Substitutions in a minibinder against a Thaumasiovibrio DUF3081 family protein

The target was a DUF3081 family protein from Thaumasiovibrio, or possibly one domain of it.

Target sequence: MKNQINVRTLLDVFETLRRHGVATEAGFELDDVVGTDTGDGYSLRLSDADVSVDLNFHNTYHFEVADEPTNINLTEQDVLAHKEAKINRFITKMLGILEKYPHVSP

Starting binder sequence: QLLRNRERFSLPVPGDDGRIVHLALDPDADPDEPDFAVRARMRGRLYALAFTEAELREALGIDVADLLDADERERRRDEIAARVIRYFERRYFQ

Here is the predicted structure of the unmutated complex.
Amino acid sequence: MKNQINVRTLLDVFETLRRHGVATEAGFELDDVVGTDTGDGYSLRLSDADVSVDLNFHNTYHFEVADEPTNINLTEQDVLAHKEAKINRFITKMLGILEKYPHVSP
Amino acid sequence: QLLRNRERFSLPVPGDDGRIVHLALDPDADPDEPDFAVRARMRGRLYALAFTEAELREALGIDVADLLDADERERRRDEIAARVIRYFERRYFQ
């Protein structure tokens, strides 16, 4: 799976959700992206309806796509393409948040 | 010969969960990449920001090269934690 996002970008999105978003039970929400800190106190999660990404204590991450009912007529290649499209839309949404809202580099 | 001393450490903050700094100390890291995530838990929330080496020096007064020595890291632990807390206070609460 192709990653087009670095750690700074993920952290900048999380900060943007905190600064400009609406508080939720476990974090913040902005433009259909939810940011939460996890129970270990160091990990972050960013998600939309279809996709989540966890940035762990070691600054590694991967995307998870929410499970859907399986259509028995889809190939494995078709399933992977649908997942990749969802991930790309999520990435585009996060990058759009950084363009739309003010944020400050360190 | 190549040094492969990758170290990550947490610096406690007095009076709270305290873990402030999460650094990958890799002497082969590209100094222009923002690979140094700094984390602090303040007022019940997690704050985190990624720095390049130059940004660590300019914003926090931290030279990565000085912190490759474990004794120096321990000696400076409280100083570094205080700098991180002051930086994040200014950035997020002023």
């Amino acid at each position: 799976m192709k990653n087009q996002i670095n750690v700074r970008t993920l952290l900048d999105v999380f900060e943007t959700l905190r600064r400009h978003g609406v508080a939720t039970e476990a974090g913040f929400e902005l433009d259909d992206v939810v940011g939460t800190d996890t129970g270990d106190g160091y990990s972050l999660r960013l998600s939309d309806a279809d996709v989540s990404v966890d940035l762990n204590f070691h600054n590694t991450y991967h995307f998870e796509v929410a499970d859907e009912p399986t259509n028995i007529n889809l190939t494995e290649q078709d399933v992977l393409a649908h997942k990749e499209a969802k991930i790309n839309r999520f990435i585009t949404k996060m990058l759009g948040i950084l363009e739309k809202y003010p944020h400050v580099s360190p | 010969q190549l040094l492969r001393n990758r170290e990550r450490f947490s610096l406690p903050v007095p009076g709270d969960d305290g873990r402030i700094v999460h650094l990958a100390l890799d002497p082969d890291a590209d100094p222009d990449e923002p690979d140094f995530a700094v984390r602090a838990r303040m007022r019940g929330r997690l704050y985190a920001l990624a720095f390049t080496e130059a940004e660590l020096r300019e914003a926090l007064g931290i030279d990565v090269a000085d912190l490759l020595d474990a004794d120096e890291r321990e000696r400076r632990r409280d100083e570094i934690a205080a700098r991180v807390i002051r930086y994040f206070e200014r950035r997020y609460f002023q």

Every structure and effect described here was predicted, and none was measured.

The first design made the substitution F51D in the starting binder, which served as the initial template, and it ranked far worse. F51, in the binder's third strand, had rested against target P106. With aspartate there, no reliable binding arrangement was predicted. An aromatic ring suits the nonpolar face of a proline, and a short, charged side chain was probably a poor replacement.

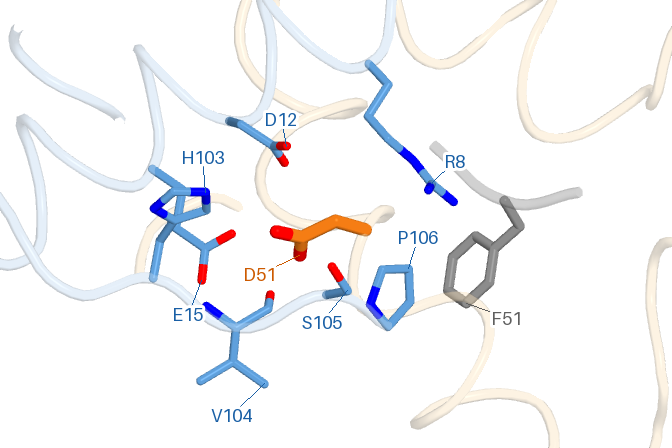
F51D laid onto the template's pose near target E15, V104, S105 and P106, with the old side chain gray, the new one orange and target residues blue. Throughout, dashed lines are the polar contacts of just the one model drawn; the text follows the consensus of the predictions, so the two can differ.

Y47E, in the same strand, made the modelled interaction much weaker. Binder Y47 had lain against target R18, whereas the glutamate design could not be placed on the target with confidence. Although glutamate can pair with arginine, this position seemed to need the broad surface of a ring more than an opposite charge.

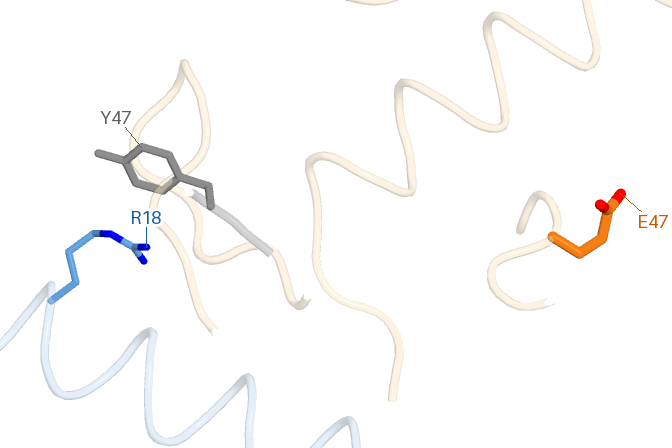
Y47E laid onto the template's pose beside target R18.

With Y87M, in the binder's third helix, the design ranked worse. The tyrosine had only grazed target P106, yet the methionine version had no dependable pose. So light a contact hardly explained the result, and the ring may also have supported the binder's own fold.

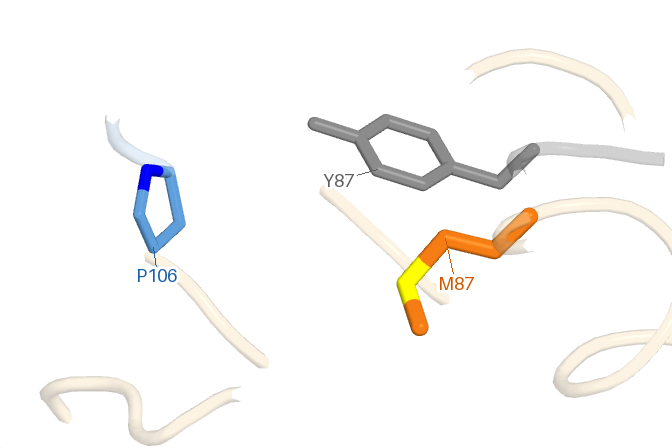
Y87M and target P106.

H22A, in the binder's first strand, made the modelled interaction much stronger. The histidine had touched target F57, while the alanine met both F57 and Y42, and the binder shifted on the target. In the new pose, binder D35 formed a salt bridge with target R8, binder L49 reached target E15, and binder E55 reached target P106. The shift cost the contacts of binder P34 and A48 with target R8 and L11, respectively, and the backbone hydrogen bond from binder L46 to target R18. Removing a bulky, polar ring probably let the strand settle against the target's aromatic side chains. This design became the template.

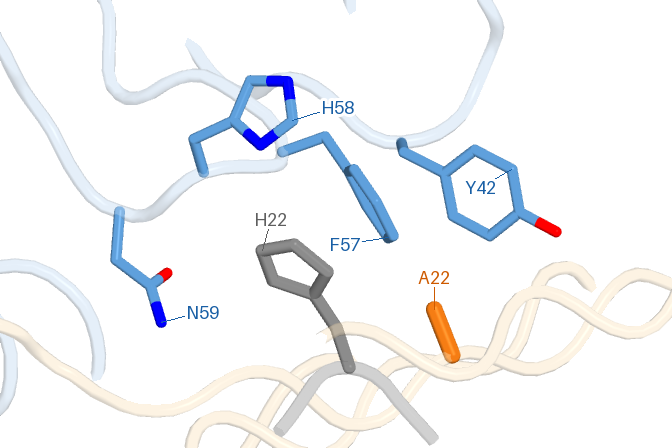
H22A among target Y42, F57, H58 and N59.

Y92F, in the third helix, ranked far worse than the new template. Phenylalanine still lay against target E15 and R18, but it lacked the hydroxyl through which tyrosine had hydrogen-bonded to E15. Binder R91 also lost its hydrogen bond to the backbone of target S105, and binder E55 left target P106. Since only the hydroxyl had been removed, that group appeared to help hold this part of the interface together.

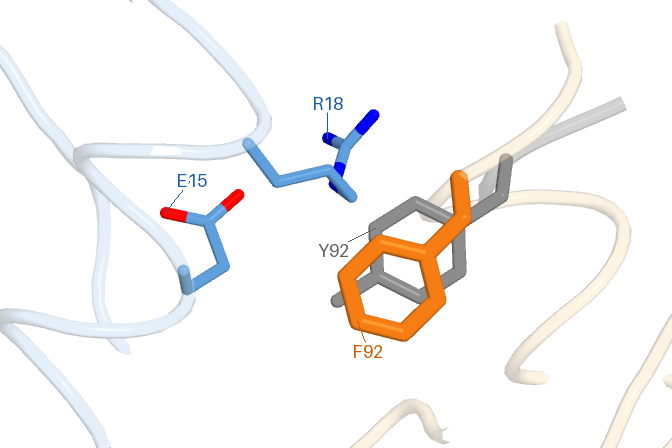
Y92F with target E15 and R18.

The modelled interaction got weaker with L46N, in the third strand. Leucine had sat against target D37 and Y42. Asparagine kept D37, traded Y42 for L44, and hydrogen-bonded to the backbone of target G41 and S43, while its own backbone bonded to target R18 and D37. Nearby, binder R39 stopped leaning on target Y42, and the salt bridge to target D37 passed from binder R41 to R45. The added hydrogen bonds apparently did not repay the lost nonpolar contact, perhaps because an amide must shed water to make them.

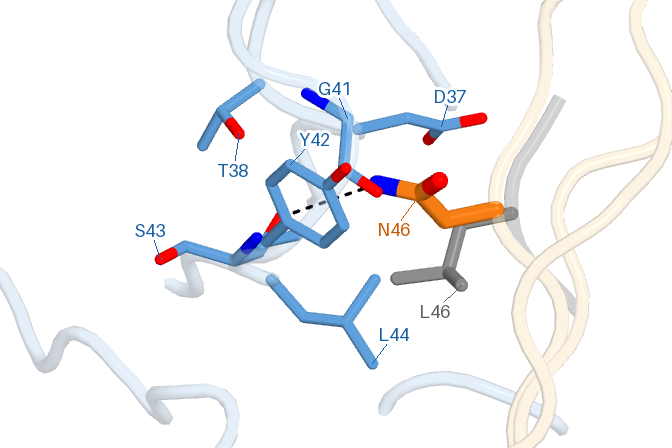
L46N surrounded by target D37, G41, Y42, S43 and L44.

The design carrying R91Y, in the third helix, ranked far worse. Binder R91 had formed a salt bridge with target E15 and hydrogen bonds to the backbone of target V104 and S105, despite lying near the like charge of target R19. With tyrosine, the binder's placement became uncertain. A long, positive side chain with several hydrogen-bond donors could link the target's helix to its tail, which a neutral ring presumably could not do.

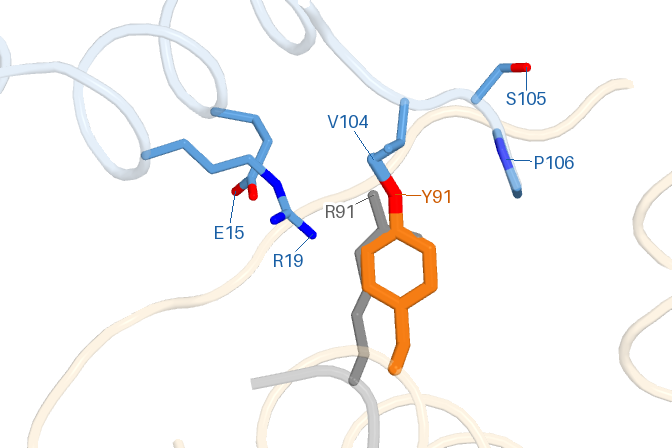
R91Y near target E15, R19, V104, S105 and P106.

L49P left the modelled interaction much weaker. Binder L49 had touched target E15, and the proline design gave no trustworthy complex. Proline lacks a backbone NH and fits poorly within a sheet, so it probably distorted the third strand, which carried several of the binder's contacts.

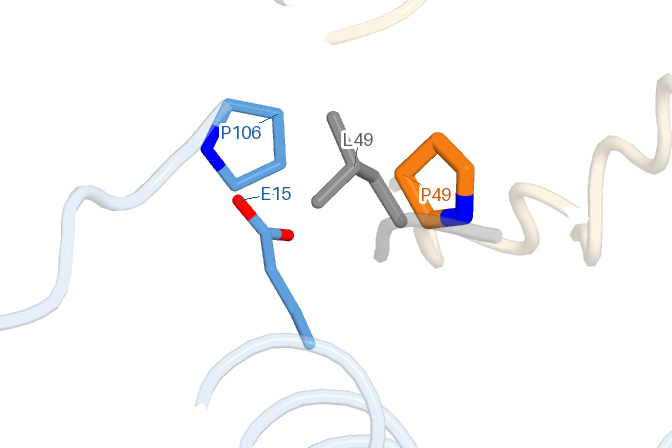
L49P with target E15 and P106.

A37S, in the binder's second strand, ranked worse. The alanine had been just within reach of target L11 and N59. Serine added a hydrogen bond to N59, but binder R39 lost its contact with target Y42. That exchange may have been unfavorable, though the contacts did not settle the cause.

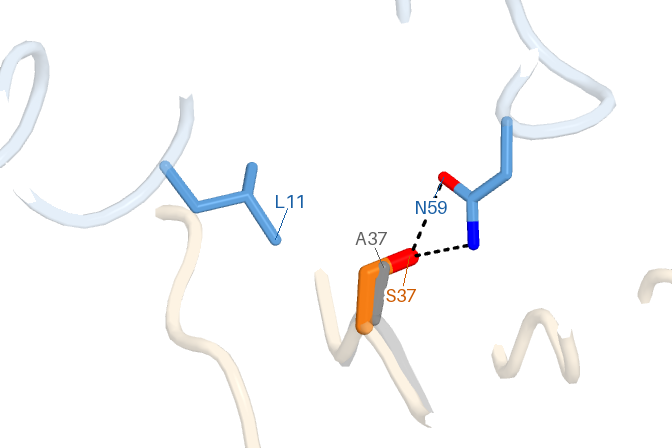
A37S beside target L11 and N59.

Under the loop substitution D35L, the modelled interaction became much weaker. Binder D35 had lain against target R8 and formed a salt bridge with it, and no convincing pose emerged with leucine. Leucine has a similar branched shape but no charge, which suggested that the pairing with arginine was what mattered.

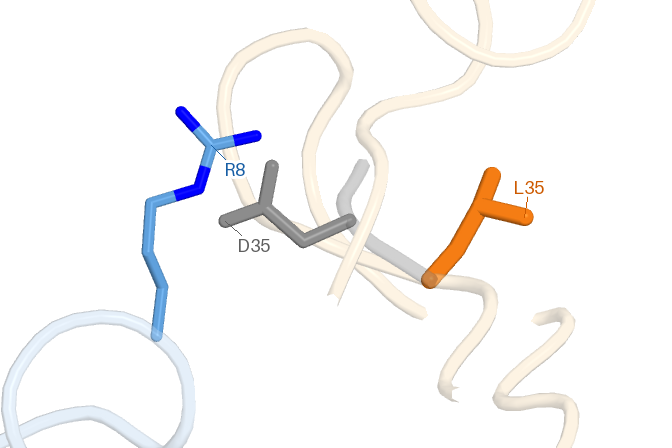
D35L next to target R8.

I20R, in the first strand, ranked better. Isoleucine and arginine both rested on target Y42, and the backbone of binder L46 gained a hydrogen bond to target D37. Arginine can lay its long chain and flat, charged tip along an aromatic ring, and it may also have suited the acidic residues near Y42, although no new salt bridge appeared. The substitution joined H22A in the template.

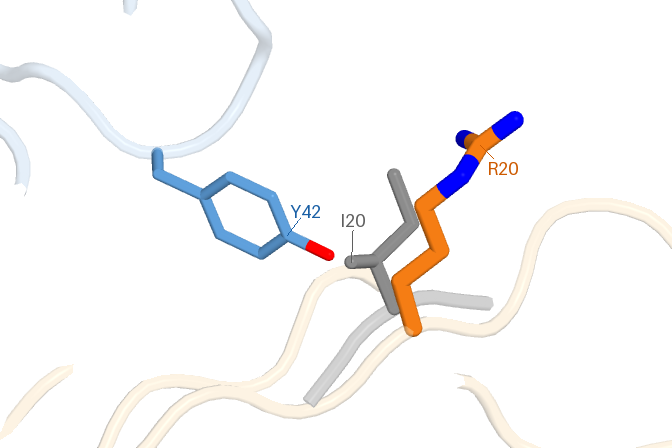
I20R against target Y42.

D26E, in a binder loop, weakened the modelled interaction. Aspartate had touched target V7, and glutamate kept that contact while adding a hydrogen bond to the V7 backbone. Binder S10 reached target F57, but the backbone bond between binder L46 and target D37 disappeared. These changes offered no clear explanation, though a longer, more flexible side chain may have cost more to hold in place.

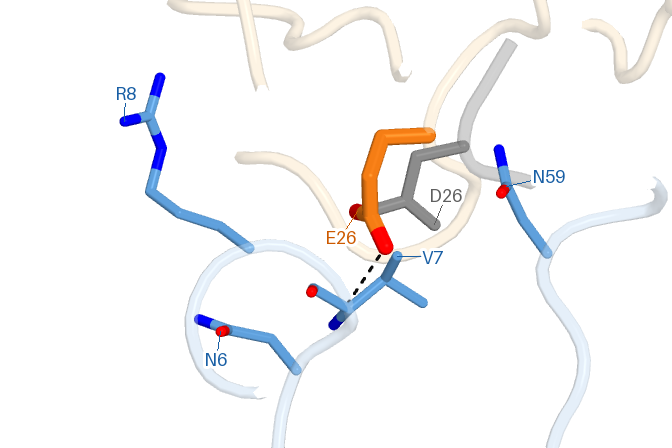
D26E near target N6, V7, R8 and N59.

A37T ranked about the same as the template. Threonine made fuller contact than alanine with target L11 and N59, and it hydrogen-bonded to N59. Binder A48 gained contact with target L11 and binder A50 a backbone bond to target R8, while binder P27 and L49 lost touch with target N59 and E15, respectively. The gains and losses seemed to cancel, and the template kept its alanine.

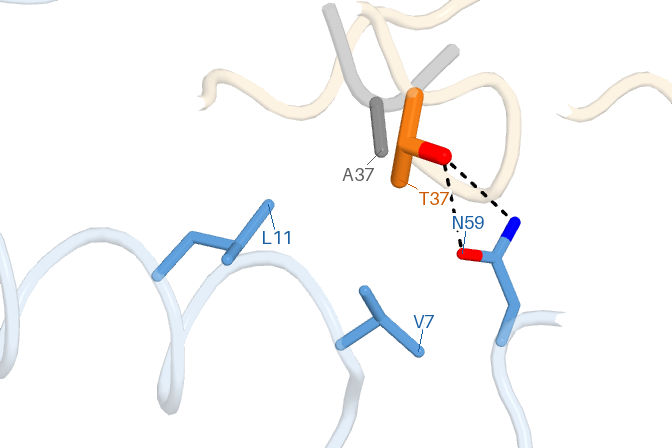
A37T with target V7, L11 and N59.

The modelled interaction grew stronger with R45E, in the third strand. The arginine had lain against target F28 and hydrogen-bonded to the backbone of target T24. Glutamate gave up both for a salt bridge with target R18. Binder Y92 also reached target R19, although binder L46 lost its backbone bond to target D37. Reversing the charge probably helped by giving R18 a partner in place of another positive group. R45E was carried forward in the template.

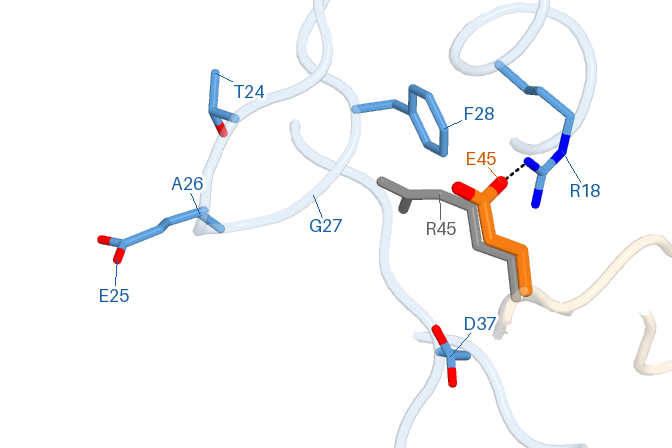
R45E among target R18, T24, F28 and D37.

Y87I, in the third helix, ranked far worse. In this template binder Y87 rested on target P106, but isoleucine made no consistent contact with the target. The changes spread across the interface: binder R20 left target Y42, and binder A24 and L25 lost their backbone hydrogen bonds to target N59, while binder P34 and A37 found new contacts. Together with Y87M, this suggested that the position needed tyrosine's ring or reach, beyond a merely nonpolar side chain.

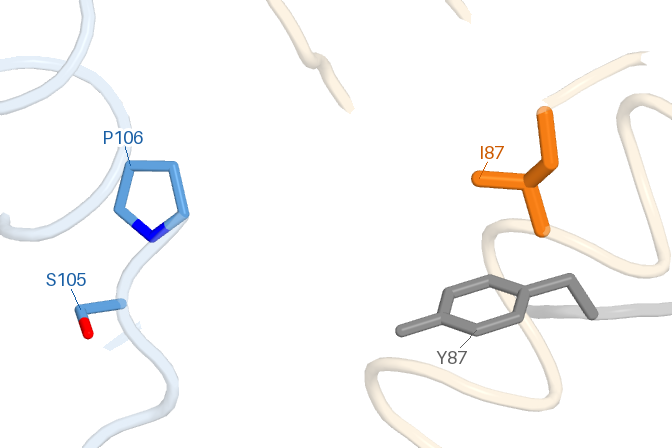
Y87I near target S105 and P106.

A48V, in the third strand, produced a much weaker modelled interaction. Alanine had only brushed target L11 and E15, whereas valine pressed against L11. Binder S10 gained contact with target F57, and binder R41 lost its hydrogen bond to the backbone of target G41. The branched side chain may have been too large for the gap, although these modest changes did not explain the size of the drop.

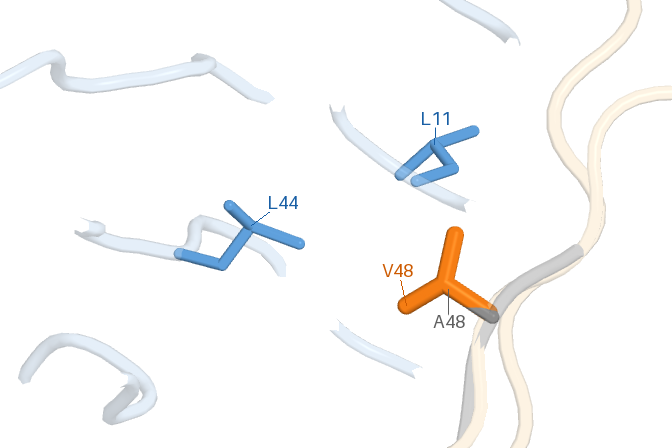
A48V beside target L11 and L44.

With A37V in the second strand, the design ranked far worse. Valine made fuller contact with target L11 and N59, as threonine had, but without the hydrogen bond. Binder P34, L46 and A48 gained contacts, while binder R20 left target Y42 and binder A24 and L25 lost their backbone bonds to target N59. Extra bulk here plausibly displaced the first strand. Threonine, of similar size but tested on an earlier template, may have compensated through its hydroxyl, though serine showed that a hydroxyl alone was no advantage.

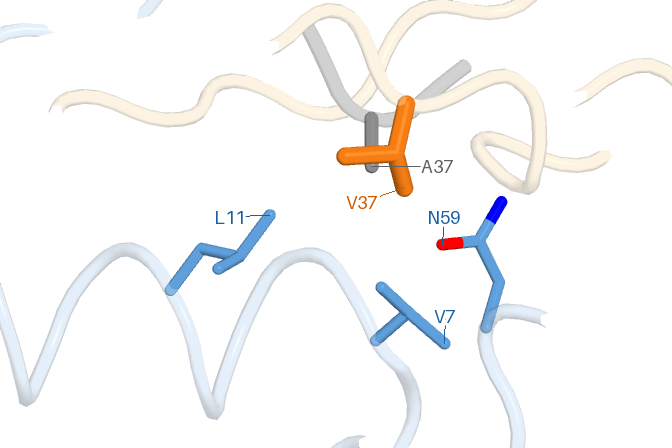
A37V with target V7, L11 and N59.

The best design overall combined I20R, H22A and R45E. It ranked far better than the starting binder, and its interface was predicted with confidence.

Final binder sequence: QLLRNRERFSLPVPGDDGRRVALALDPDADPDEPDFAVRARMRGELYALAFTEAELREALGIDVADLLDADERERRRDEIAARVIRYFERRYFQ

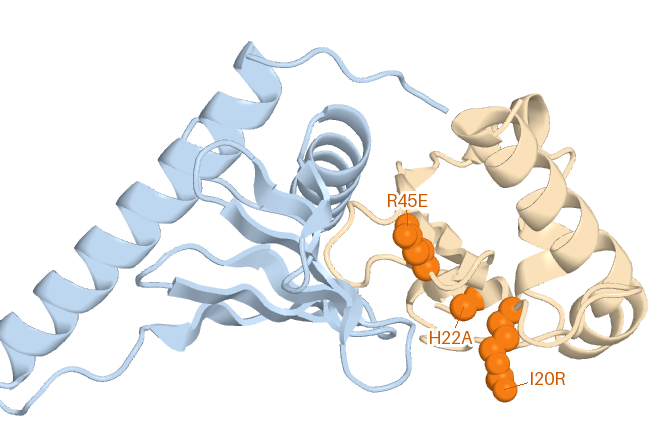
The final complex, with the target pale blue, the binder pale orange and the side chains at positions 20, 22 and 45 as orange spheres.

Against this target, the predictions favored complementary charges along the helix running from R8 to R19. Binder D35 and E55 paired with target R8, and binder E45 with target R18. Target E15 was met by binder R91 and the hydroxyl of binder Y92. Rings were preferred at binder Y47, against target R18, and at binder F51 and Y87, against target P106. Around target Y42 and F57, the predictions favored a small residue at binder position 22, arginine at 20 and leucine at 46. Binder R39 and R41 bonded to target loops in the same region, and the backbone of binder A24 and L25 bonded to target N59.

The predictions also favored keeping alanine at binder positions 37 and 48, with threonine tolerated at 37, and aspartate at 26. The changes to avoid were valine at those alanine positions, proline within the third strand, acids in place of the contacting rings, and loss of the polar groups at 35, 91 and 92. An added hydrogen bond was not in itself enough to strengthen the modelled interaction.